User: How can a binder grip a surface that mixes greasy methionine and proline side chains with charges and backbone groups needing polar partners? The target is ADP-ribose pyrophosphatase from Euryarchaeota.

Target sequence: MIKMKMRPLAVDAIVIYRDRLVFIKRKNEPYKGMLALPGGFVEEGETTEQAAIREVWEETGLKAEILKLVGVYSNPHRDPRGPVVSICYLLKAAGEHKASTDASEVILLKPAEVPMLAFDHNAMISDAEKECNLNGILSEVQEHHDPQQRRPEVP

Starting 84-residue minibinder: SPIEALKLFASKLAQGNYPNVERYAKGVKYYMSEAFEELAEMPPEEREREKAELAESLRELIKKTKGRRGEILREILRELEALQ

Here is the predicted structure of the unmutated complex.
């Protein structure tokens, strides 16, 4: 078997839930304590789409479906752990959310409330706004939901 | 910890490797609020030590940072130093 130099492959998920975007508060280094998109490494035997759906479920308890590929983020220095390539997807979710046994705190924010995030995740959101009609999709979801009926979310 | 998260935010801000700093400058409130709550809950001796260490970290980043990013760092420092 040929030994190959490898770059780890991850996914990150921009998840629309009602009229908000879904974030986690990181529990581990790097960027412990900062907000990040749900995401993680692609496991053996799954597609990157399956990884995105799985990571969203594991970290948030939300069942989500992919709407669009946002892009590929391959700067060798984007992740302090090593030269991780991330593939970012835009997803839409429904259901109840919860922190899973991975113990991630789930934070729901309107786009205007989004702070500076871990890694290069702000660039991913900016690209989704420019290339994937993120704000248009969020407006459509908001029109079908009364804000007074939404569950309170931890900030 | 929230104090460590604010330090990470400040370092990332100083690096400047993100789009449109004005867009995300509002997010400073999130990290400051949590860090300042942690400081406020400490015994006074520990609080002053932690404030001083954080202020020193911010001053070092400010020395290396120009423009709007530097102004945001200075605002964080001013708010920290005003904290009772």
């Amino acid at each position: 078997m040929i030994k190959m130099k490898m770059r780890p492959l991850a996914v990150d998920a921009i998840v629309i839930y009602r009229d908000r975007l879904v974030f986690i508060k990181r529990k581990n280094e790097p960027y412990k304590g900062m907000l990040a998109l749900p995401g993680g490494f692609v496991e053996e035997g799954e597609t990157t789409e399956q990884a995105a759906i799985r990571e969203v479920w594991e970290e948030t308890g939300l069942k989500a479906e992919i709407l669009k590929l946002v892009g590929v983020y391959s700067n060798p220095h984007r992740d302090p752990r090593g030269p991780v390539v991330s593939i970012c997807y835009l997803l839409k979710a429904a259901g109840e959310h919860k922190a899973s046994t991975d113990a991630s705190e789930v934070i729901l924010l309107k786009p205007a409330e989004v702070p500076m995030l871990a890694f290069d995740h702000n660039a991913m959101i900016s690209d989704a706004e420019k290339e994937c009609n993120l704000n248009g999709i969020l407006s459509e979801v908001q029109e079908h939901h009364d804000p007074q009926q939404r569950r309170p979310e931890v900030p | 910890s929230p104090i460590e998260a604010l330090k990470l935010f400040a370092s990332k801000l100083a690096q400047g490797n993100y789009p449109n700093v004005e867009r995300y400058a509002k997010g400073v409130k999130y990290y400051m609020s949590e860090a300042f709550e942690e400081l406020a809950e400490m015994p006074p001796e520990e609080r002053e030590r932690e404030k001083a260490e954080l202020a020193e970290s911010l001053r070092e980043l400010i020395k290396k940072t120009k423009g709007r990013r530097g102004e945001i760092l200075r605002e964080i420092l001013r708010e920290l130093e005003a904290l009772q």

Model: In general, it must cover the nonpolar atoms while satisfying any polar groups it buries. All structures and outcomes here are computed, with no experiment behind them.

User: For the first round, should the binder with Arg23→Leu and Glu34→Tyr bind worse than the start?

Model: Yes, it is predicted to bind worse. Both mutations remove charges from helix 2, but neither design can be placed reliably on the target, so contacts offer no explanation.

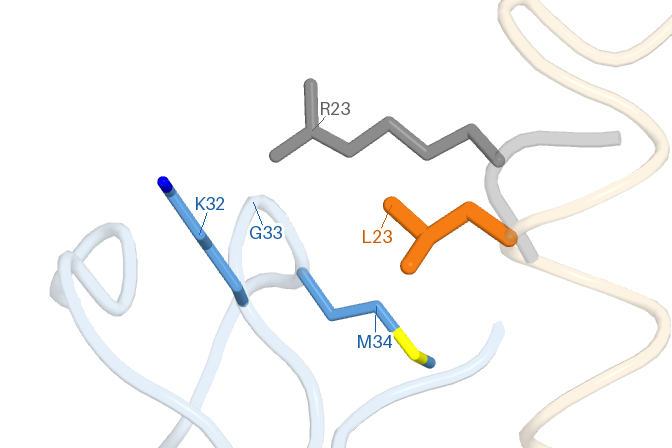
Binder Arg23→Leu, old side chain gray and new orange, with target Lys32, Gly33 and Met34 in blue. Only one of the repeated predictions is pictured each time, with dashes for its possible hydrogen bonds; some don't hold up in repeat predictions, and the text doesn't count them.

User: Are Leu8→Ile and Arg23→Gln likely to reinforce the interaction?

Model: No, they are predicted to undermine it. A helix 1 side chain changes its branching and helix 2 loses a charge, with the docking still uncertain.

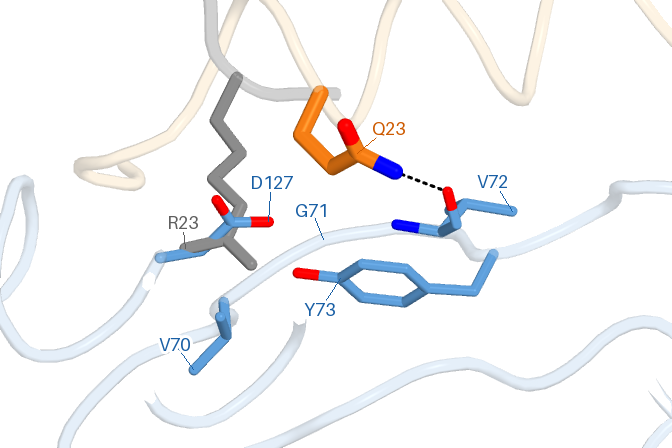
Binder Arg23→Gln with target Val70, Val72, Tyr73 and Asp127.

User: Do Arg23→Lys and Tyr30→Arg strengthen binding?

Model: No, predicted binding gets weaker. Helix 2 keeps one positive charge and trades an aromatic ring for another charge, but there is no dependable complex to interpret.

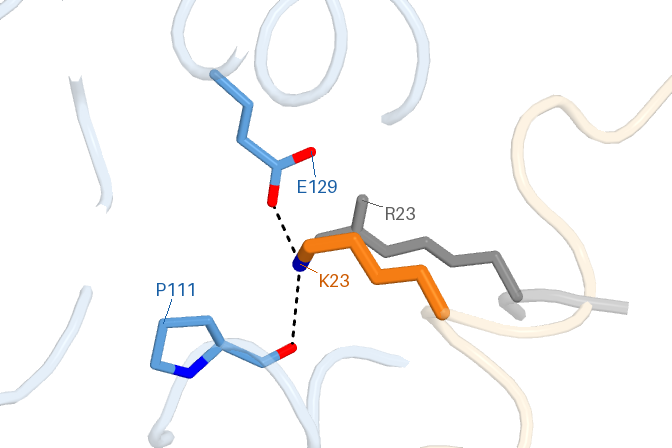
Binder Arg23→Lys with target Pro111 and Glu129.

User: How do Leu8→Asp, Pro19→Phe and Tyr24→Ser affect the favorability of binding?

Model: It goes down in the prediction. Helix 1 gains an acid, the following loop loses a proline and helix 2 loses a ring. The binding mode remains unresolved, and the start stays the running best.

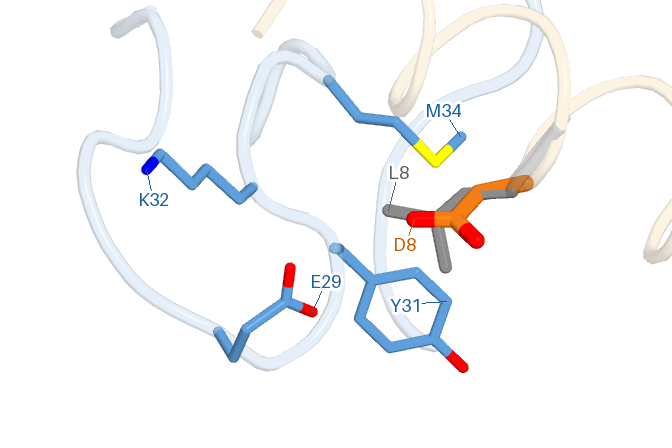
Binder Leu8→Asp with target Glu29, Tyr31, Lys32 and Met34.

User: If we introduce Val28→Ser and Ser57→Tyr, should we expect improvement?

Model: Yes, a large improvement is expected, and this becomes the running best. The binder now docks convincingly, with Ser28 on helix 2 hydrogen bonding to the backbone of target Met116. Binder Tyr57, on helix 3, makes no lasting contact. Serine's hydroxyl, which valine lacks, is a plausible cause, though neither mutation is tested alone.

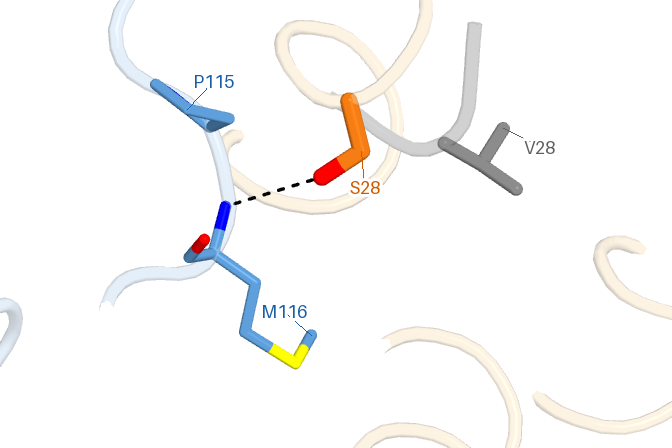
Binder Val28→Ser with target Pro115 and Met116.

User: Imagine the running best with only Gly27→Val and Tyr31→Val added. How would affinity compare?

Model: Predicted affinity is far lower, and the docking becomes uncertain. On helix 2, binder Gly27 grazes target Glu113, Val114 and Pro115, so valine may not fit. Binder Tyr31 rests against target Met34, Pro115 and Met116 and hydrogen bonds to the Leu35 and Met116 backbones, which valine's side chain cannot do.

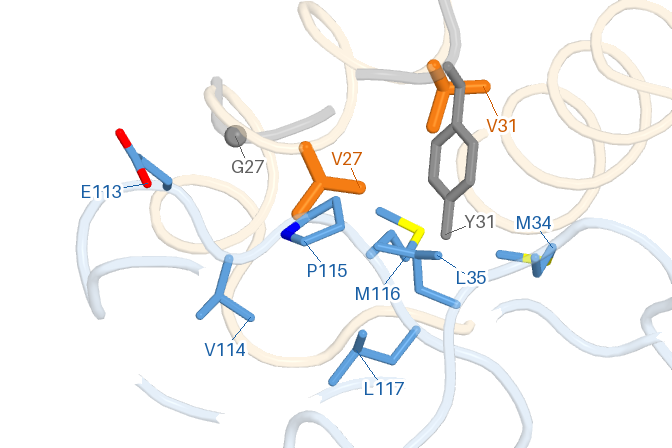
Binder Tyr31→Val and Gly27→Val with target Met34, Leu35, Pro115 and Met116.

User: Should the variant with Ser11→Asn and Tyr18→Phe bind worse than the running best?

Model: No, it is predicted to bind better, and both mutations carry forward. Binder position 11, on helix 1, has no persistent contact either way. Loop residue 18 still lies against target Met116, while binder Pro19 gains contact with target Asn122. A less polar ring may suit methionine, but its effect is not isolated.

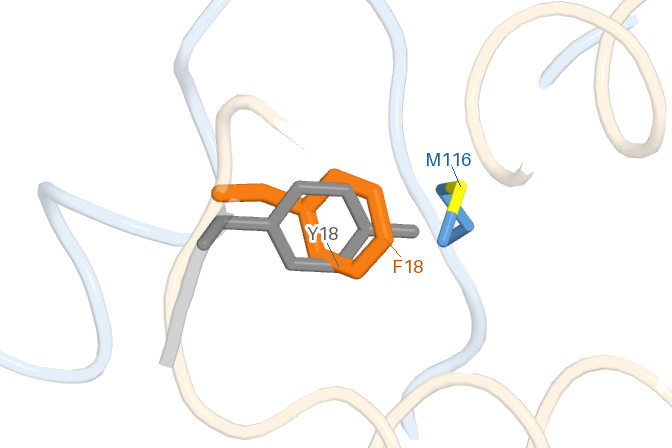
Binder Tyr18→Phe with target Met116.

User: Are Leu13→Val, Arg23→Tyr and Tyr24→Phe likely to reinforce the interaction?

Model: No, they are predicted to undermine it severely, and the binder shifts. Its shortened residue 13, on helix 1, loses target Met116. Tyrosine at 23 only skims the surface, giving up arginine's salt bridge to target Glu129 and hydrogen bond to the Pro111 backbone. Phenylalanine at 24 touches target Met116 but loses tyrosine's hydrogen bonds, including those to Asn122 and Ser126. These polar links may help orient the binder.

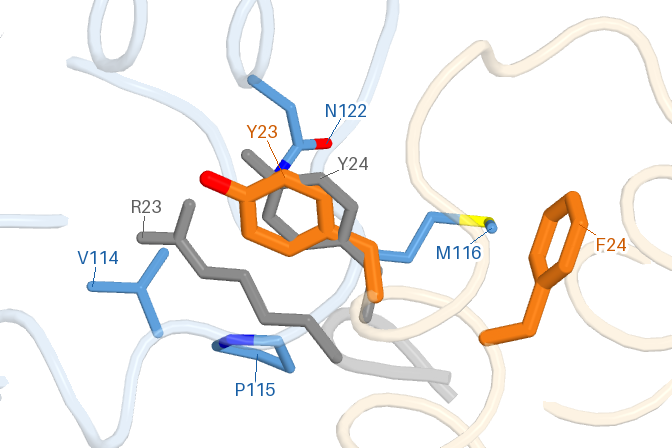
Binder Arg23→Tyr and Tyr24→Phe with target Val114, Pro115, Met116 and Asn122.

User: Do Ala5→Val, Leu8→Met and Arg23→Lys strengthen binding?

Model: No, modelled binding gets much weaker. On helix 1, residue 5 still touches target Gly33, while residue 8 keeps target Tyr31 but loses Met34. Lysine preserves the salt bridge to target Glu129 without the Pro111 backbone bond, suggesting that charge alone does not replace arginine.

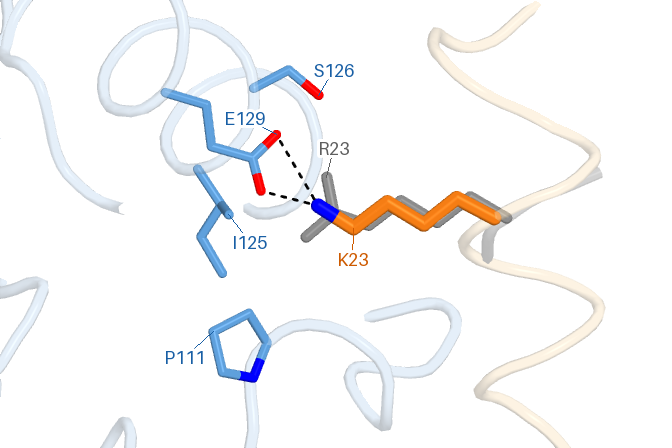
Binder Arg23→Lys with target Pro111, Ile125, Ser126 and Glu129.

User: What happens to the favorability of binding with Tyr24→Phe, Ser28→Asp and Tyr31→His?

Model: It drops sharply in the prediction, leaving no reliable placement. All three original binder residues hydrogen bond to the target's backbone, and each loses a hydroxyl. Aspartate may also bury a charge beside target Met116.

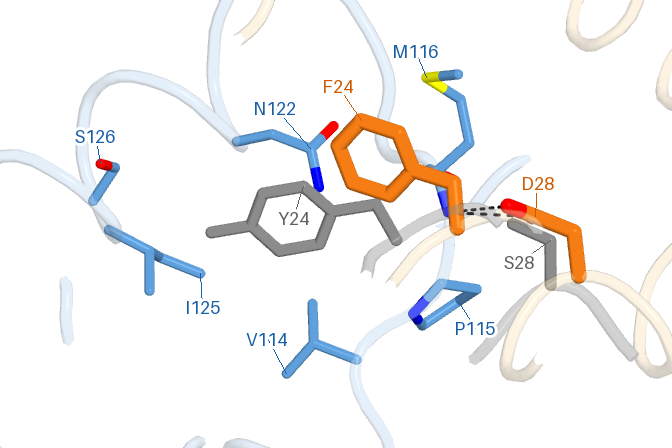
Binder Tyr24→Phe and Ser28→Asp with target Pro115, Met116, Asn122 and Ser126.

User: Should we expect improvement from Lys7→Arg and Leu8→Ile?

Model: No, expect a steep decline. On helix 1, position 7 still has no stable contact, and position 8 keeps target Tyr31 and Met34. Elsewhere, binder Lys12 loses target Met34, and binder Arg23 its bond to target Pro111. The local contacts do not explain so large a drop.

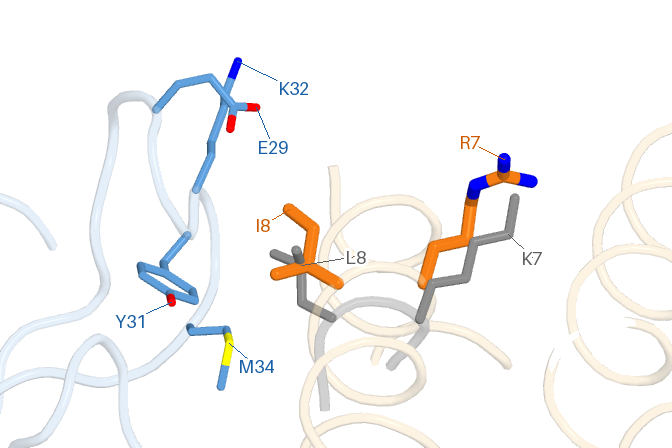
Binder Leu8→Ile and Lys7→Arg with target Glu29, Tyr31, Lys32 and Met34.

User: Suppose only Phe9→Ile and Pro19→Gln distinguish a variant from the running best. How does affinity compare?

Model: Computed affinity is much lower. Residue 9, on helix 1, keeps target Met116 and adds Met34, while loop residue 19 loses target Asn122 and Ala123. Losing proline's rigidity or phenylalanine's bulk could be responsible.

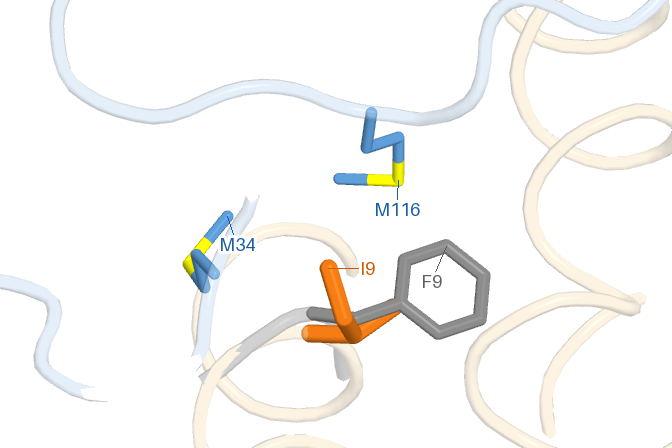
Binder Phe9→Ile with target Met34 and Met116.

User: Should the binder with Leu8→Asp and Gly27→Ile bind worse?

Model: Yes, far worse by prediction, with no clear docking. Aspartate puts a charge where leucine meets target Tyr31 and Met34. Isoleucine, like valine earlier, probably crowds the spot where glycine approaches target Glu113 through Pro115.

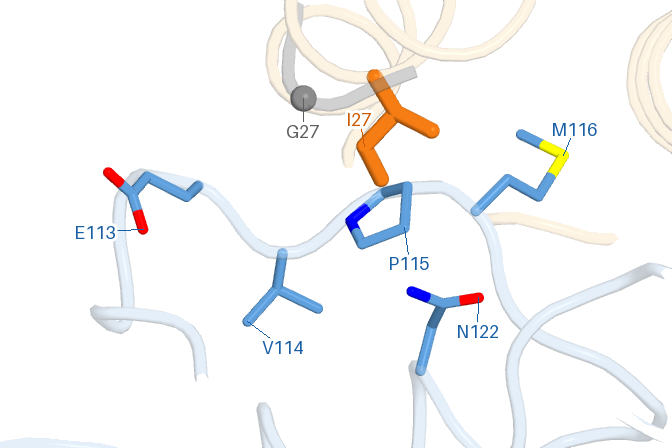
Binder Gly27→Ile with target Glu113, Val114 and Pro115.

User: Is the interaction likely to be reinforced by Tyr24→Arg and Glu34→Arg?

Model: No, it is predicted to be greatly undermined, and no trustworthy complex emerges. The binder loses the ring covering target Val114, Pro115 and Asn122, and reverses the charge that pairs with target Lys25. Either could be costly.

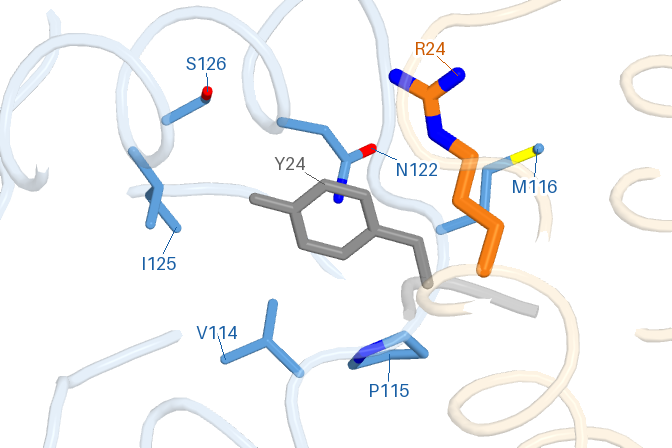
Binder Tyr24→Arg with target Val114, Pro115, Asn122 and Ser126.

User: Do Leu8→Ile, Lys12→Met and Arg69→Tyr strengthen binding?

Model: Yes, predicted binding strengthens, making this the running best. Binder Ile8 keeps leucine's partners, and position 69, on helix 4, has no steady contact before or after. On helix 1, Met12 lies against target Tyr31, Met34 and Met116 as lysine does, but without its hydrogen bonds to the Leu117 and Phe119 backbones.

Binder Phe9, Phe18 and Tyr24 gain packing against target Met34, Asn122 and Met116, respectively. Meanwhile, binder Pro19 loses its contacts, and Tyr24 its backbone bond to target Met116. An uncharged methionine plausibly suits this greasy patch, although this round cannot separate the mutations.

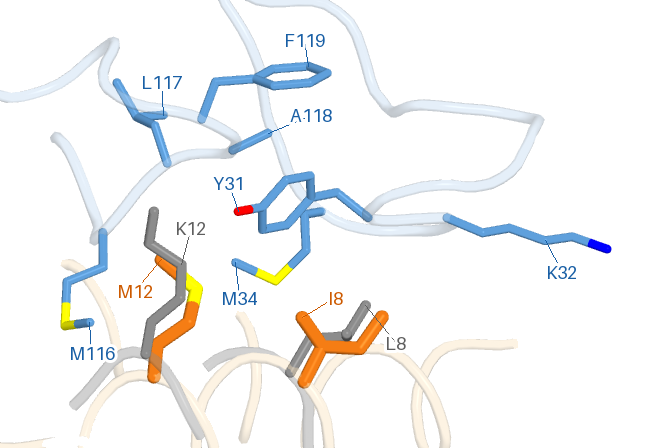
Binder Lys12→Met and Leu8→Ile with target Tyr31, Met34 and Met116.

User: How is the favorability of binding affected by Phe18→Leu and Glu34→Arg?

Model: It falls steeply in the prediction. Leucine keeps target Met116 but loses Asn122, and arginine replaces the salt bridge to target Lys25 with a probably repulsive pair of like charges. Binder Tyr24 regains its backbone bond to target Met116 but loses the one to the Ser126 backbone, and binder Met12 and Leu13 lose packing.

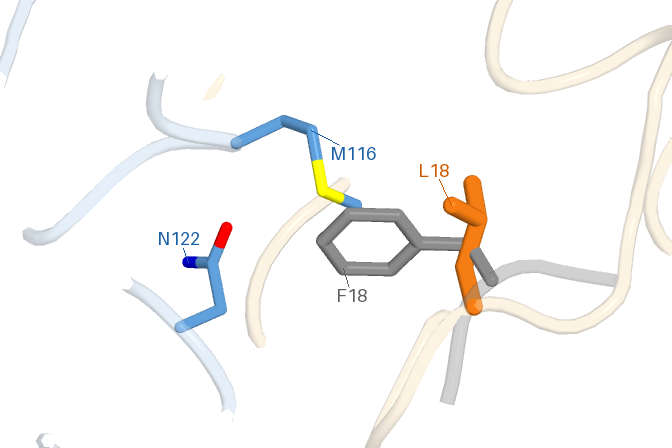
Binder Phe18→Leu with target Met116 and Asn122.

User: Which design is best overall?

Model: The one carrying Leu8→Ile, Ser11→Asn, Lys12→Met, Tyr18→Phe, Val28→Ser, Ser57→Tyr and Arg69→Tyr. It is predicted to bind far better than the start, through a confidently modelled interface.

Its sequence: SPIEALKIFANMLAQGNFPNVERYAKGSKYYMSEAFEELAEMPPEEREREKAELAEYLRELIKKTKGRYGEILREILRELEALQ

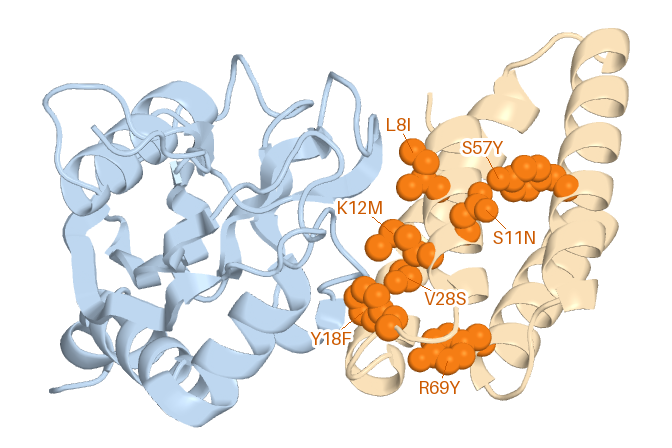
The final complex, target pale blue and binder pale orange, with side chains that differ from the start as orange spheres.

User: What does this target want from a binder?

Model: The predictions favor nonpolar cover over target Tyr31, Met34 and Met116, supplied by binder Ile8, Phe9, Met12, Leu13 and Phe18. Alongside it, they favor hydroxyl-bearing residues that both pack and hydrogen bond to backbone: binder Tyr24 to target Asn122 and Ser126, binder Ser28 to target Met116, and binder Tyr31 to target Leu35 and Met116. Complementary charges complete the interface, with binder Arg23 reaching target Glu129 and the Pro111 backbone, and binder Glu34 pairing with target Lys25.

On the binder, they disfavor bulk at 27, aspartate at 8 or 28, arginine at 34, and replacing Arg23, Tyr24 or Tyr31. Because every round combines mutations, these preferences for individual positions remain inferences.